Exposed hydrophobic side chains flanked by lysines and an arginine pose a mixed chemical problem: a binder has to cover the greasy surface while accommodating the charges and backbone groups around it. That was the task for a nanobody against Saccharomyces acyl-CoA-binding protein 2. All structures and effects described here are a structural model's predictions, plausible but untested by experiment.

Target sequence: MVSQLFEEKAKAVNELPTKPSTDELLELYGLYKQATVGDNDKEKPGIFNMKDRYKWEAWEDLKGKSQEDAEKEYIAYVDNLIAKYSS

Starting nanobody: QVQLQESGGGLVQAGGSLRLSCAASGSLSSMDAMGWYRQAPGKQRELVAAISSGGDTEYANSVKGRFTISRDNAANTVYLQMNSLKPEDTAVYYCNVRKLLKGLGVASYWGQGTQVTVSS

Modelled complex:
Amino acid sequence: MVSQLFEEKAKAVNELPTKPSTDELLELYGLYKQATVGDNDKEKPGIFNMKDRYKWEAWEDLKGKSQEDAEKEYIAYVDNLIAKYSS
Amino acid sequence: QVQLQESGGGLVQAGGSLRLSCAASGSLSSMDAMGWYRQAPGKQRELVAAISSGGDTEYANSVKGRFTISRDNAANTVYLQMNSLKPEDTAVYYCNVRKLLKGLGVASYWGQGTQVTVSS
């Protein structure tokens, strides 16, 4: 189960004044899924389901990372994005 | 903006072959997915074959072993080699290319279609 801090950071990143890049959005998605679910257990989406396919790969790349470590990394990554986009 | 022009369609007897081409006005090397759909009268448009920027391919079960998708980035063209054609392959064939956009949006570009008619 993820912490209250994790949930607060997930909310904060959605309130950023600048939309993150595609790579940043994919990293956020992958870490979020690894922290909340664990290892990716879904089939790879088809070639024309490109958005889902890229999201699937971002999560798959984290396979083997513990949920606790993914949570810590998510929080740190969001903090970095807040710093990047707040000035 | 990408414009697509299909060619190679026509009338062919069952068991015959056709090669469809889809020429692009923009660079295909920047596209994430390319492929072919078909629509027979009274039916929904269905995926026939797809190729990813990384070269992975995907086929509808009804065409596996008979159709081959390929691309030539230098010629800015996607091909569909159709062998052992059957009357049920009769349809308008559409080229489709897709690109991932900033913010995980998707741009999709369609050709106007080329008719393939397979007579028994």
């Amino acid at each position: 189960m993820v912490s209250q801090l994790f949930e607060e950071k997930a909310k904060a990143v959605n309130e950023l004044p600048t939309k993150p890049s595609t790579d940043e959005l994919l990293e956020l998605y992958g870490l979020y899924k690894q922290a909340t679910v664990g290892d990716n257990d879904k089939e790879k989406p088809g070639i024309f389901n490109m958005k889902d396919r890229y999201k699937w790969e971002a999560w798959e790349d984290l396979k083997g990372k513990s949920q606790e470590d993914a949570e810590k990394e998510y929080i740190a990554y969001v903090d970095n994005l807040i710093a990047k986009y707040s000035s | 903006q990408v414009q697509l022009q299909e060619s190679g369609g026509g009338l062919v007897q069952a068991g015959g072959s056709l090669r469809l081409s889809c020429a692009a006005s923009g660079s295909l090397s920047s596209m994430d997915a390319m492929g072919w759909y078909r629509q027979a009268p009274g039916k929904q448009r269905e995926l026939v074959a797809a190729i990813s920027s990384g070269g992975d391919t995907e086929y509808a079960n009804s065409v596996k072993g008979r159709f081959t998708i390929s691309r030539d980035n230098a010629a800015n063209t996607v091909y569909l080699q159709m062998n052992s054609l059957k009357p049920e392959d009769t349809a308008v064939y559409y080229c489709n290319v897709r690109k991932l956009l900033k913010g995980l949006g998707v741009a999709s570009y369609w050709g106007q279609g080329t008719q393939v008619t397979v007579s028994s």

Numbering is sequential along each chain, with no antibody scheme applied. At the start, the nanobody's CDR1, CDR2 and framework gathered around target I47 and F48. CDR3 lay across target M50 and Y54 and reached the helix carrying T22, L25 and L26.

The first mutant, G35E+G103L, had weaker predicted binding than the starting design, which remained the running best. Binder G35 had only grazed target F48, while the G103 backbone had hydrogen-bonded to target T22. The mutant could not be placed reliably, so crowding from either new side chain was only a possible explanation.

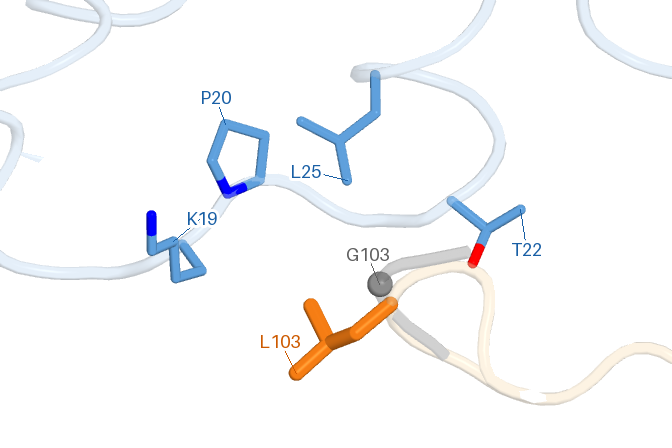
Close-up of G103L, with the old residue in gray, the new side chain in orange and target K19, P20, T22 and L25 in blue. Only one of the repeated predictions is pictured each time, with dashes for its possible hydrogen bonds; the description keeps to bonds found in a majority of the models.

D32L+E58L was strongly disfavored by the calculation. Binder D32 had touched target M50 and hydrogen-bonded to Y54, and binder E58 had rested against target G46 and I47, bonding to the latter's backbone. Leucine side chains cannot make such bonds, which may have mattered, but no dependable complex emerged to show it.

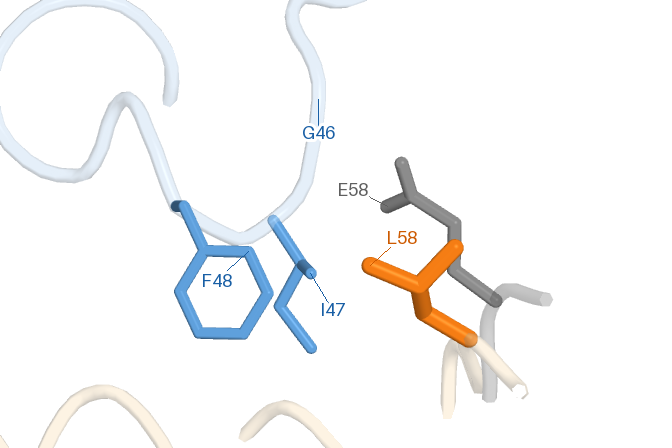
E58L beside target G46, I47 and F48.

L101Q was predicted to be neutral and was not kept. Leucine and glutamine both hydrogen-bonded to target T22 through the main chain, so the side chain probably contributed little.

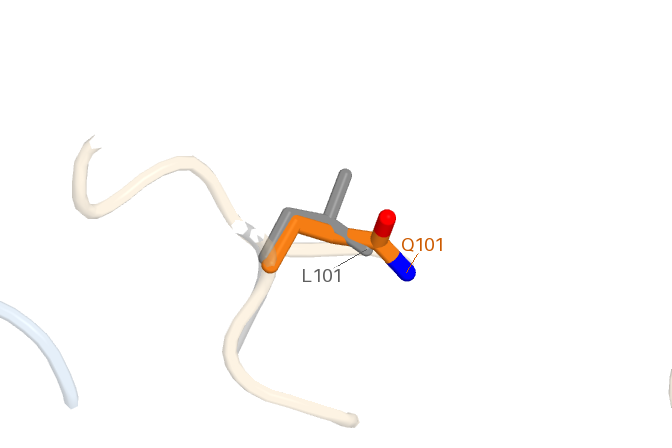
L101Q, with no target residue near enough to be drawn.

D56E+R98K was predicted to strengthen binding and became the running best. Binder D56 had formed a salt bridge with target R53; the longer glutamate kept it, reached K44 as well and leaned on I47. Binder K98 still lay against target F48 and M50, though without arginine's hydrogen bond to the F48 backbone. Elsewhere, binder L100 gained contact with target T22, and binder A33 lost target I47. Neither mutation was tested alone, so the credit belonged to the pair.

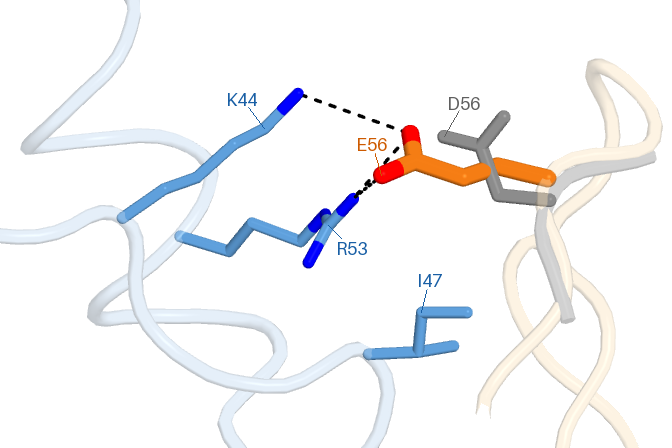
D56E with target K44, I47 and R53.

With K102Y, predicted binding was stronger, and the mutation was carried forward. The lysine had hardly engaged target T22, whereas the tyrosine settled against target P20 and S21 and hydrogen-bonded to the backbone of K19 and S21. A flat ring bearing a hydroxyl probably suited this loop, which offered both a proline surface and accessible peptide groups.

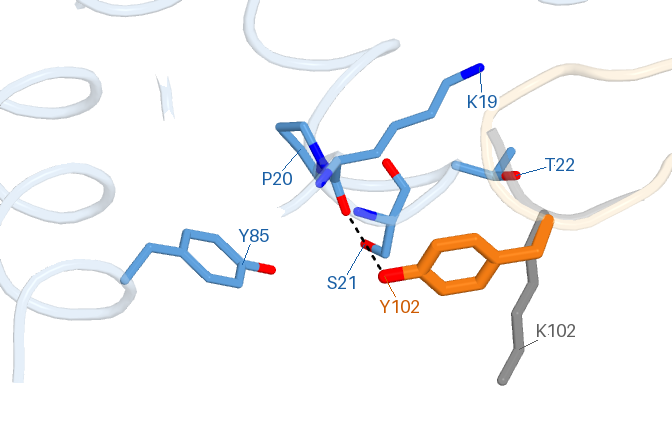
K102Y near target K19, P20, S21, T22 and Y85.

L100F+Y102H was inferior to the running best by the score. Binder F100 retained leucine's contacts with target M50 and Y54 and also touched T22. The smaller H102 still met target S21 but gave up P20 and the hydrogen bonds to the loop backbone, and binder G103 lost its backbone bond to target K19. The looser hold on the loop seemed the likelier cause, though the pair left this unproven.

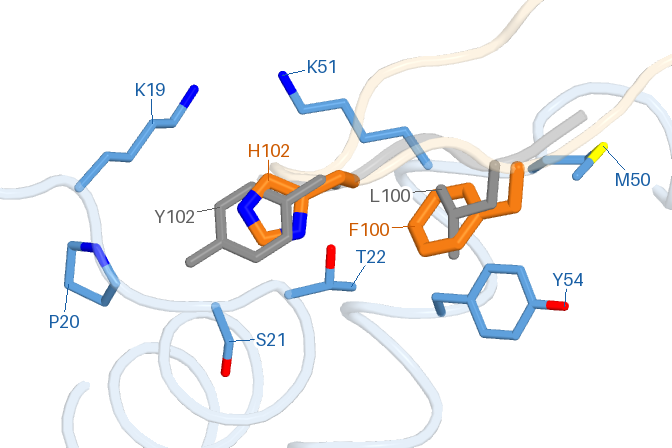
L100F+Y102H among target P20, S21, T22, M50 and Y54.

M31L+E56D left predicted binding about the same, and the running best stood. Neither methionine nor leucine at binder position 31 made steady contact with the target. Aspartate at 56 kept the salt bridge to target R53 and lost the one to K44, suggesting that reaching K44 mattered less than the earlier gain might have implied.

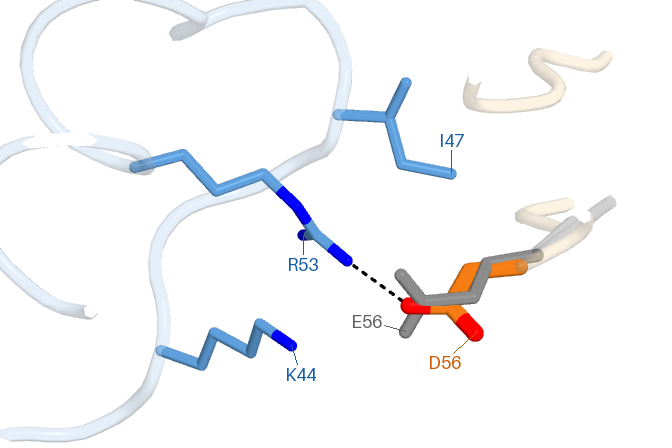
E56D beside target K44, I47 and R53.

E56Q+L100T was predicted to weaken binding greatly. It removed the charge that had paired with target K44 and R53, and put a small polar residue where leucine had covered target M50 and Y54. Either loss could have been costly, but without a trustworthy bound arrangement the new contacts were unknown.

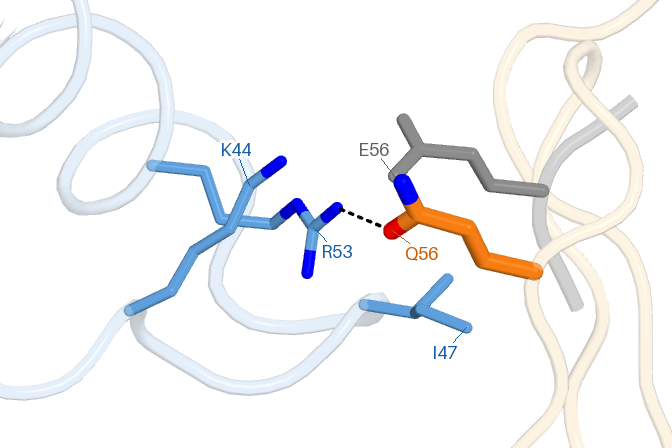
E56Q near target K44, I47 and R53.

S52T+V106R was disfavored by the calculation. Threonine lay against target I47 as serine had, while arginine traded valine's contact with target M50 for one with K51. The backbone of binder M31 also gained a hydrogen bond to target Y54. Taking a nonpolar partner from the methionine and setting a positive charge beside a lysine offered a plausible reason for the setback.

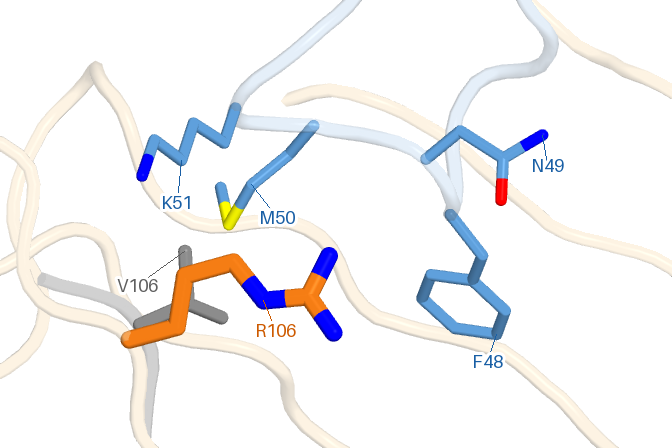
V106R with target F48, N49, M50 and K51.

For L101W+Y102I, predicted binding was much weaker. Binder W101 preserved the main-chain bond to target T22. Isoleucine at 102, however, merely brushed that threonine and made none of tyrosine's contacts with target K19, P20 and S21, and binder G103 again lost its bond to target K19. This pointed toward the missing tyrosine, although a cost from the bulky tryptophan could not be excluded.

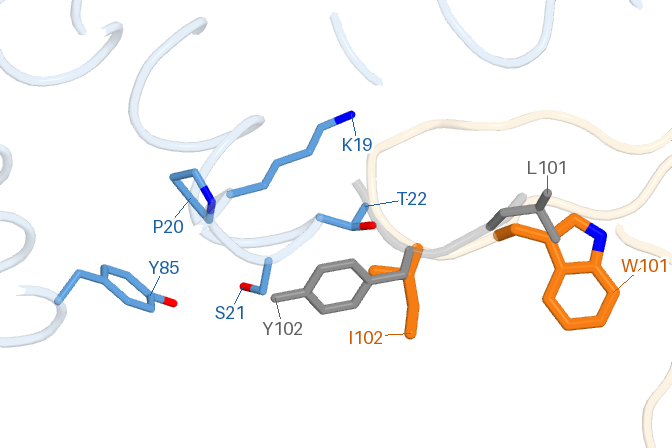
L101W+Y102I near target K19, P20, S21 and T22.

A33L+E56Q was predicted to be strongly deleterious. Binder A33 had touched target F48, and leucine reached I47 and M50 too. Yet binder Y37 lost target F48, and binder A50 and S52 lost target I47, as though the larger residue had wedged the surfaces apart, even while binder E58 gained target F48. Binder Q56 meanwhile offered only a hydrogen bond to target R53 in place of the salt bridges. Crowding and lost charge may both have contributed.

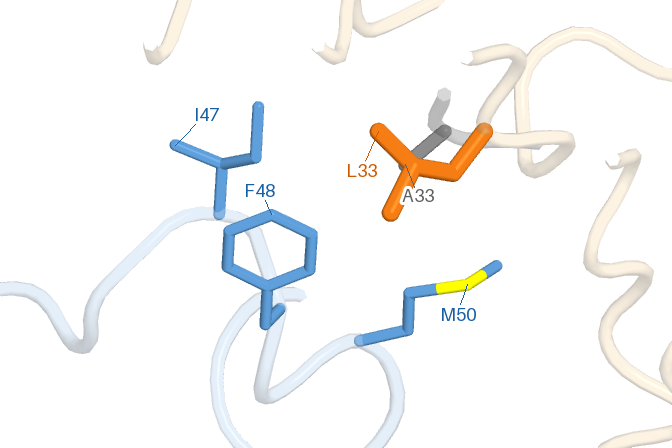
A33L beside target I47, F48 and M50.

G103M proved inferior by the score. Methionine kept the backbone bond to target T22 and added packing against K19 and L25, but the backbone bond to K19 disappeared. Next door, binder Y102 lost its contact with target P20 and its hydrogen bond to S21. Glycine's small size or flexibility probably let CDR3 take a shape worth more than the added packing.

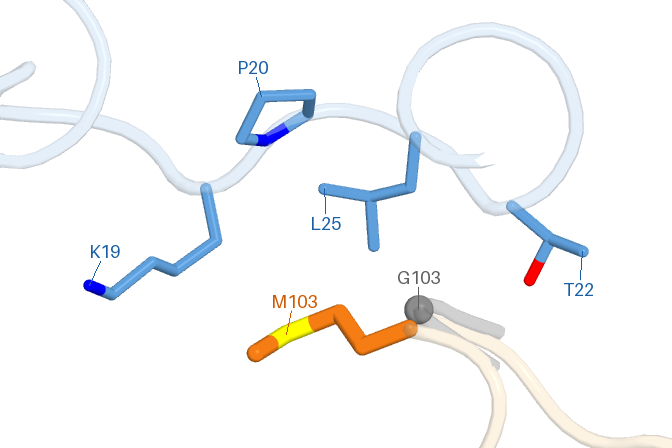
G103M with target K19, P20, T22 and L25.

L104W was predicted to weaken binding. Leucine had nestled among target T22, L25, L26 and K51. Tryptophan left L25, reached K55 and added a backbone hydrogen bond to K51, which binder V106 now touched too. However, binder Y102 lost target P20 and its bonds to the K19 and S21 backbone, so the large ring apparently fitted at the expense of the neighboring loop contacts.

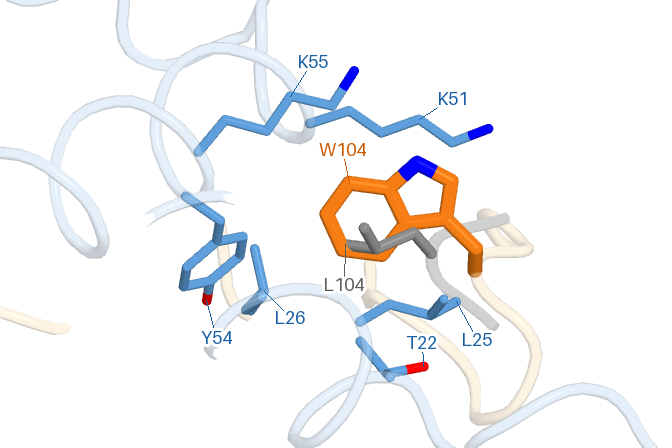
L104W among target T22, L25, L26, K51 and K55.

K98Y+L100I was heavily disfavored by the calculation. Binder Y98 kept target M50 and bonded to the K51 backbone but left F48, while binder I100 kept target Y54 and exchanged M50 for K51. Binder A33 and Y37 also lost target F48, and binder E56 lost its bridge to target K44. New contacts, including binder D32 with target Y54, seemingly could not make up for uncovering the phenylalanine.

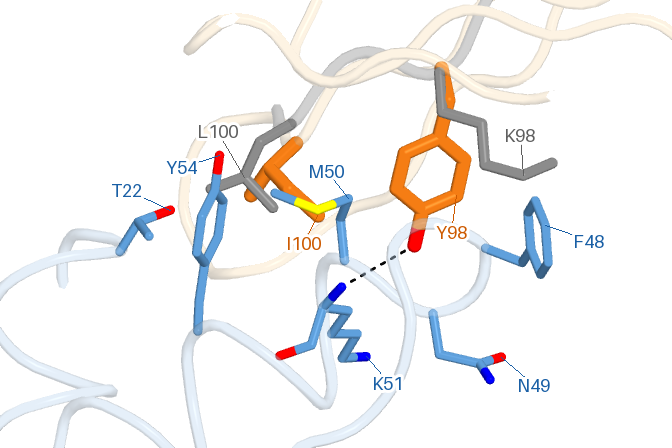
K98Y+L100I near target F48, M50, K51 and Y54.

M31K+S52T was predicted to be beneficial and became the running best. Where methionine had lacked a steady partner, binder K31 lay against target Y54 and hydrogen-bonded to it through the main chain. Binder T52 stayed on target I47, and binder V106 gained target K51. Lysine's long hydrocarbon stem may have suited the aromatic ring, though neither mutation was isolated. The result also made V106R the likelier liability in the earlier S52T pair.

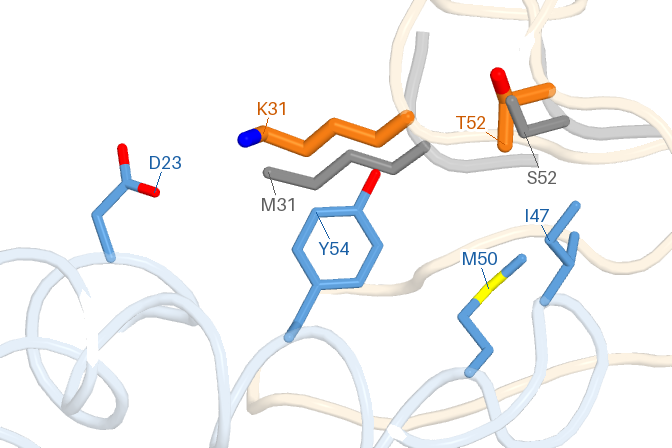
M31K+S52T with target D23, I47, M50 and Y54.

K99N+Y102W gave weaker predicted binding. Binder position 99 scarcely met target M50 in either form. Tryptophan at 102 covered target P20 and S21 but lacked tyrosine's hydrogen bonds to the loop backbone, suggesting that a ring alone was insufficient. Binder K31 exchanged its bond to target Y54 for a salt bridge with D23, binder E58 lost target G46, and binder G103 lost its bond to target K19.

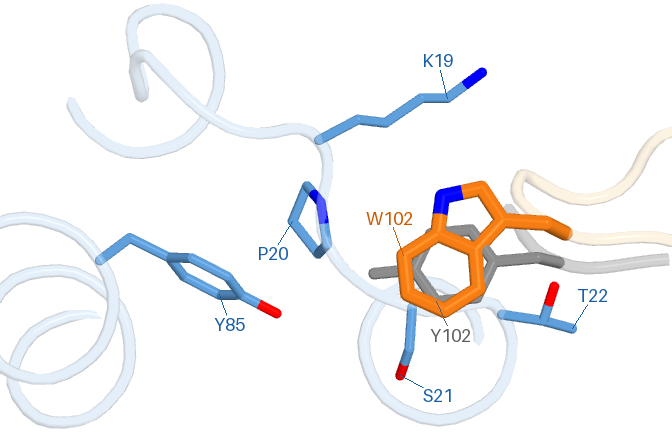
Y102W beside target K19, P20, S21, T22 and Y85.

The best design overall carried M31K+S52T+D56E+R98K+K102Y. It was far superior to the start by the score, and its interface was predicted with moderate confidence.

Final nanobody: QVQLQESGGGLVQAGGSLRLSCAASGSLSSKDAMGWYRQAPGKQRELVAAITSGGETEYANSVKGRFTISRDNAANTVYLQMNSLKPEDTAVYYCNVKKLLYGLGVASYWGQGTQVTVSS

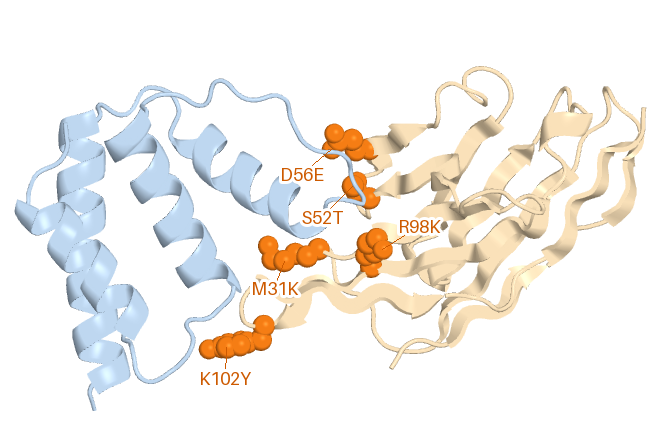
The whole final complex, with the target in pale blue, the binder in pale orange and the side chains that differ from the start as orange spheres.

Taken together, the predictions favored a binder that covered target I47, F48 and M50 closely, using A33, Y37, L47, A50, T52, E58, K98, L100 and V106. They favored an acidic residue of either length at binder position 56, facing target R53, and, in combination with T52, a lysine at 31 against target Y54. The clearest single preference was for tyrosine at binder position 102, where it both covered the target's K19 to S21 loop and hydrogen-bonded to its backbone, with glycine at 103 and leucine at 104 alongside.

The calculation disfavored extra bulk at binder positions 103 and 104. On the less direct evidence of paired mutations, it also argued against replacing Y102, neutralizing 56, putting leucines at 32 and 58, enlarging 33, or placing tyrosine at 98 or arginine at 106. Larger side chains that won contacts of their own were repeatedly disfavored when their neighbors lost hold of target F48 or the loop around target P20.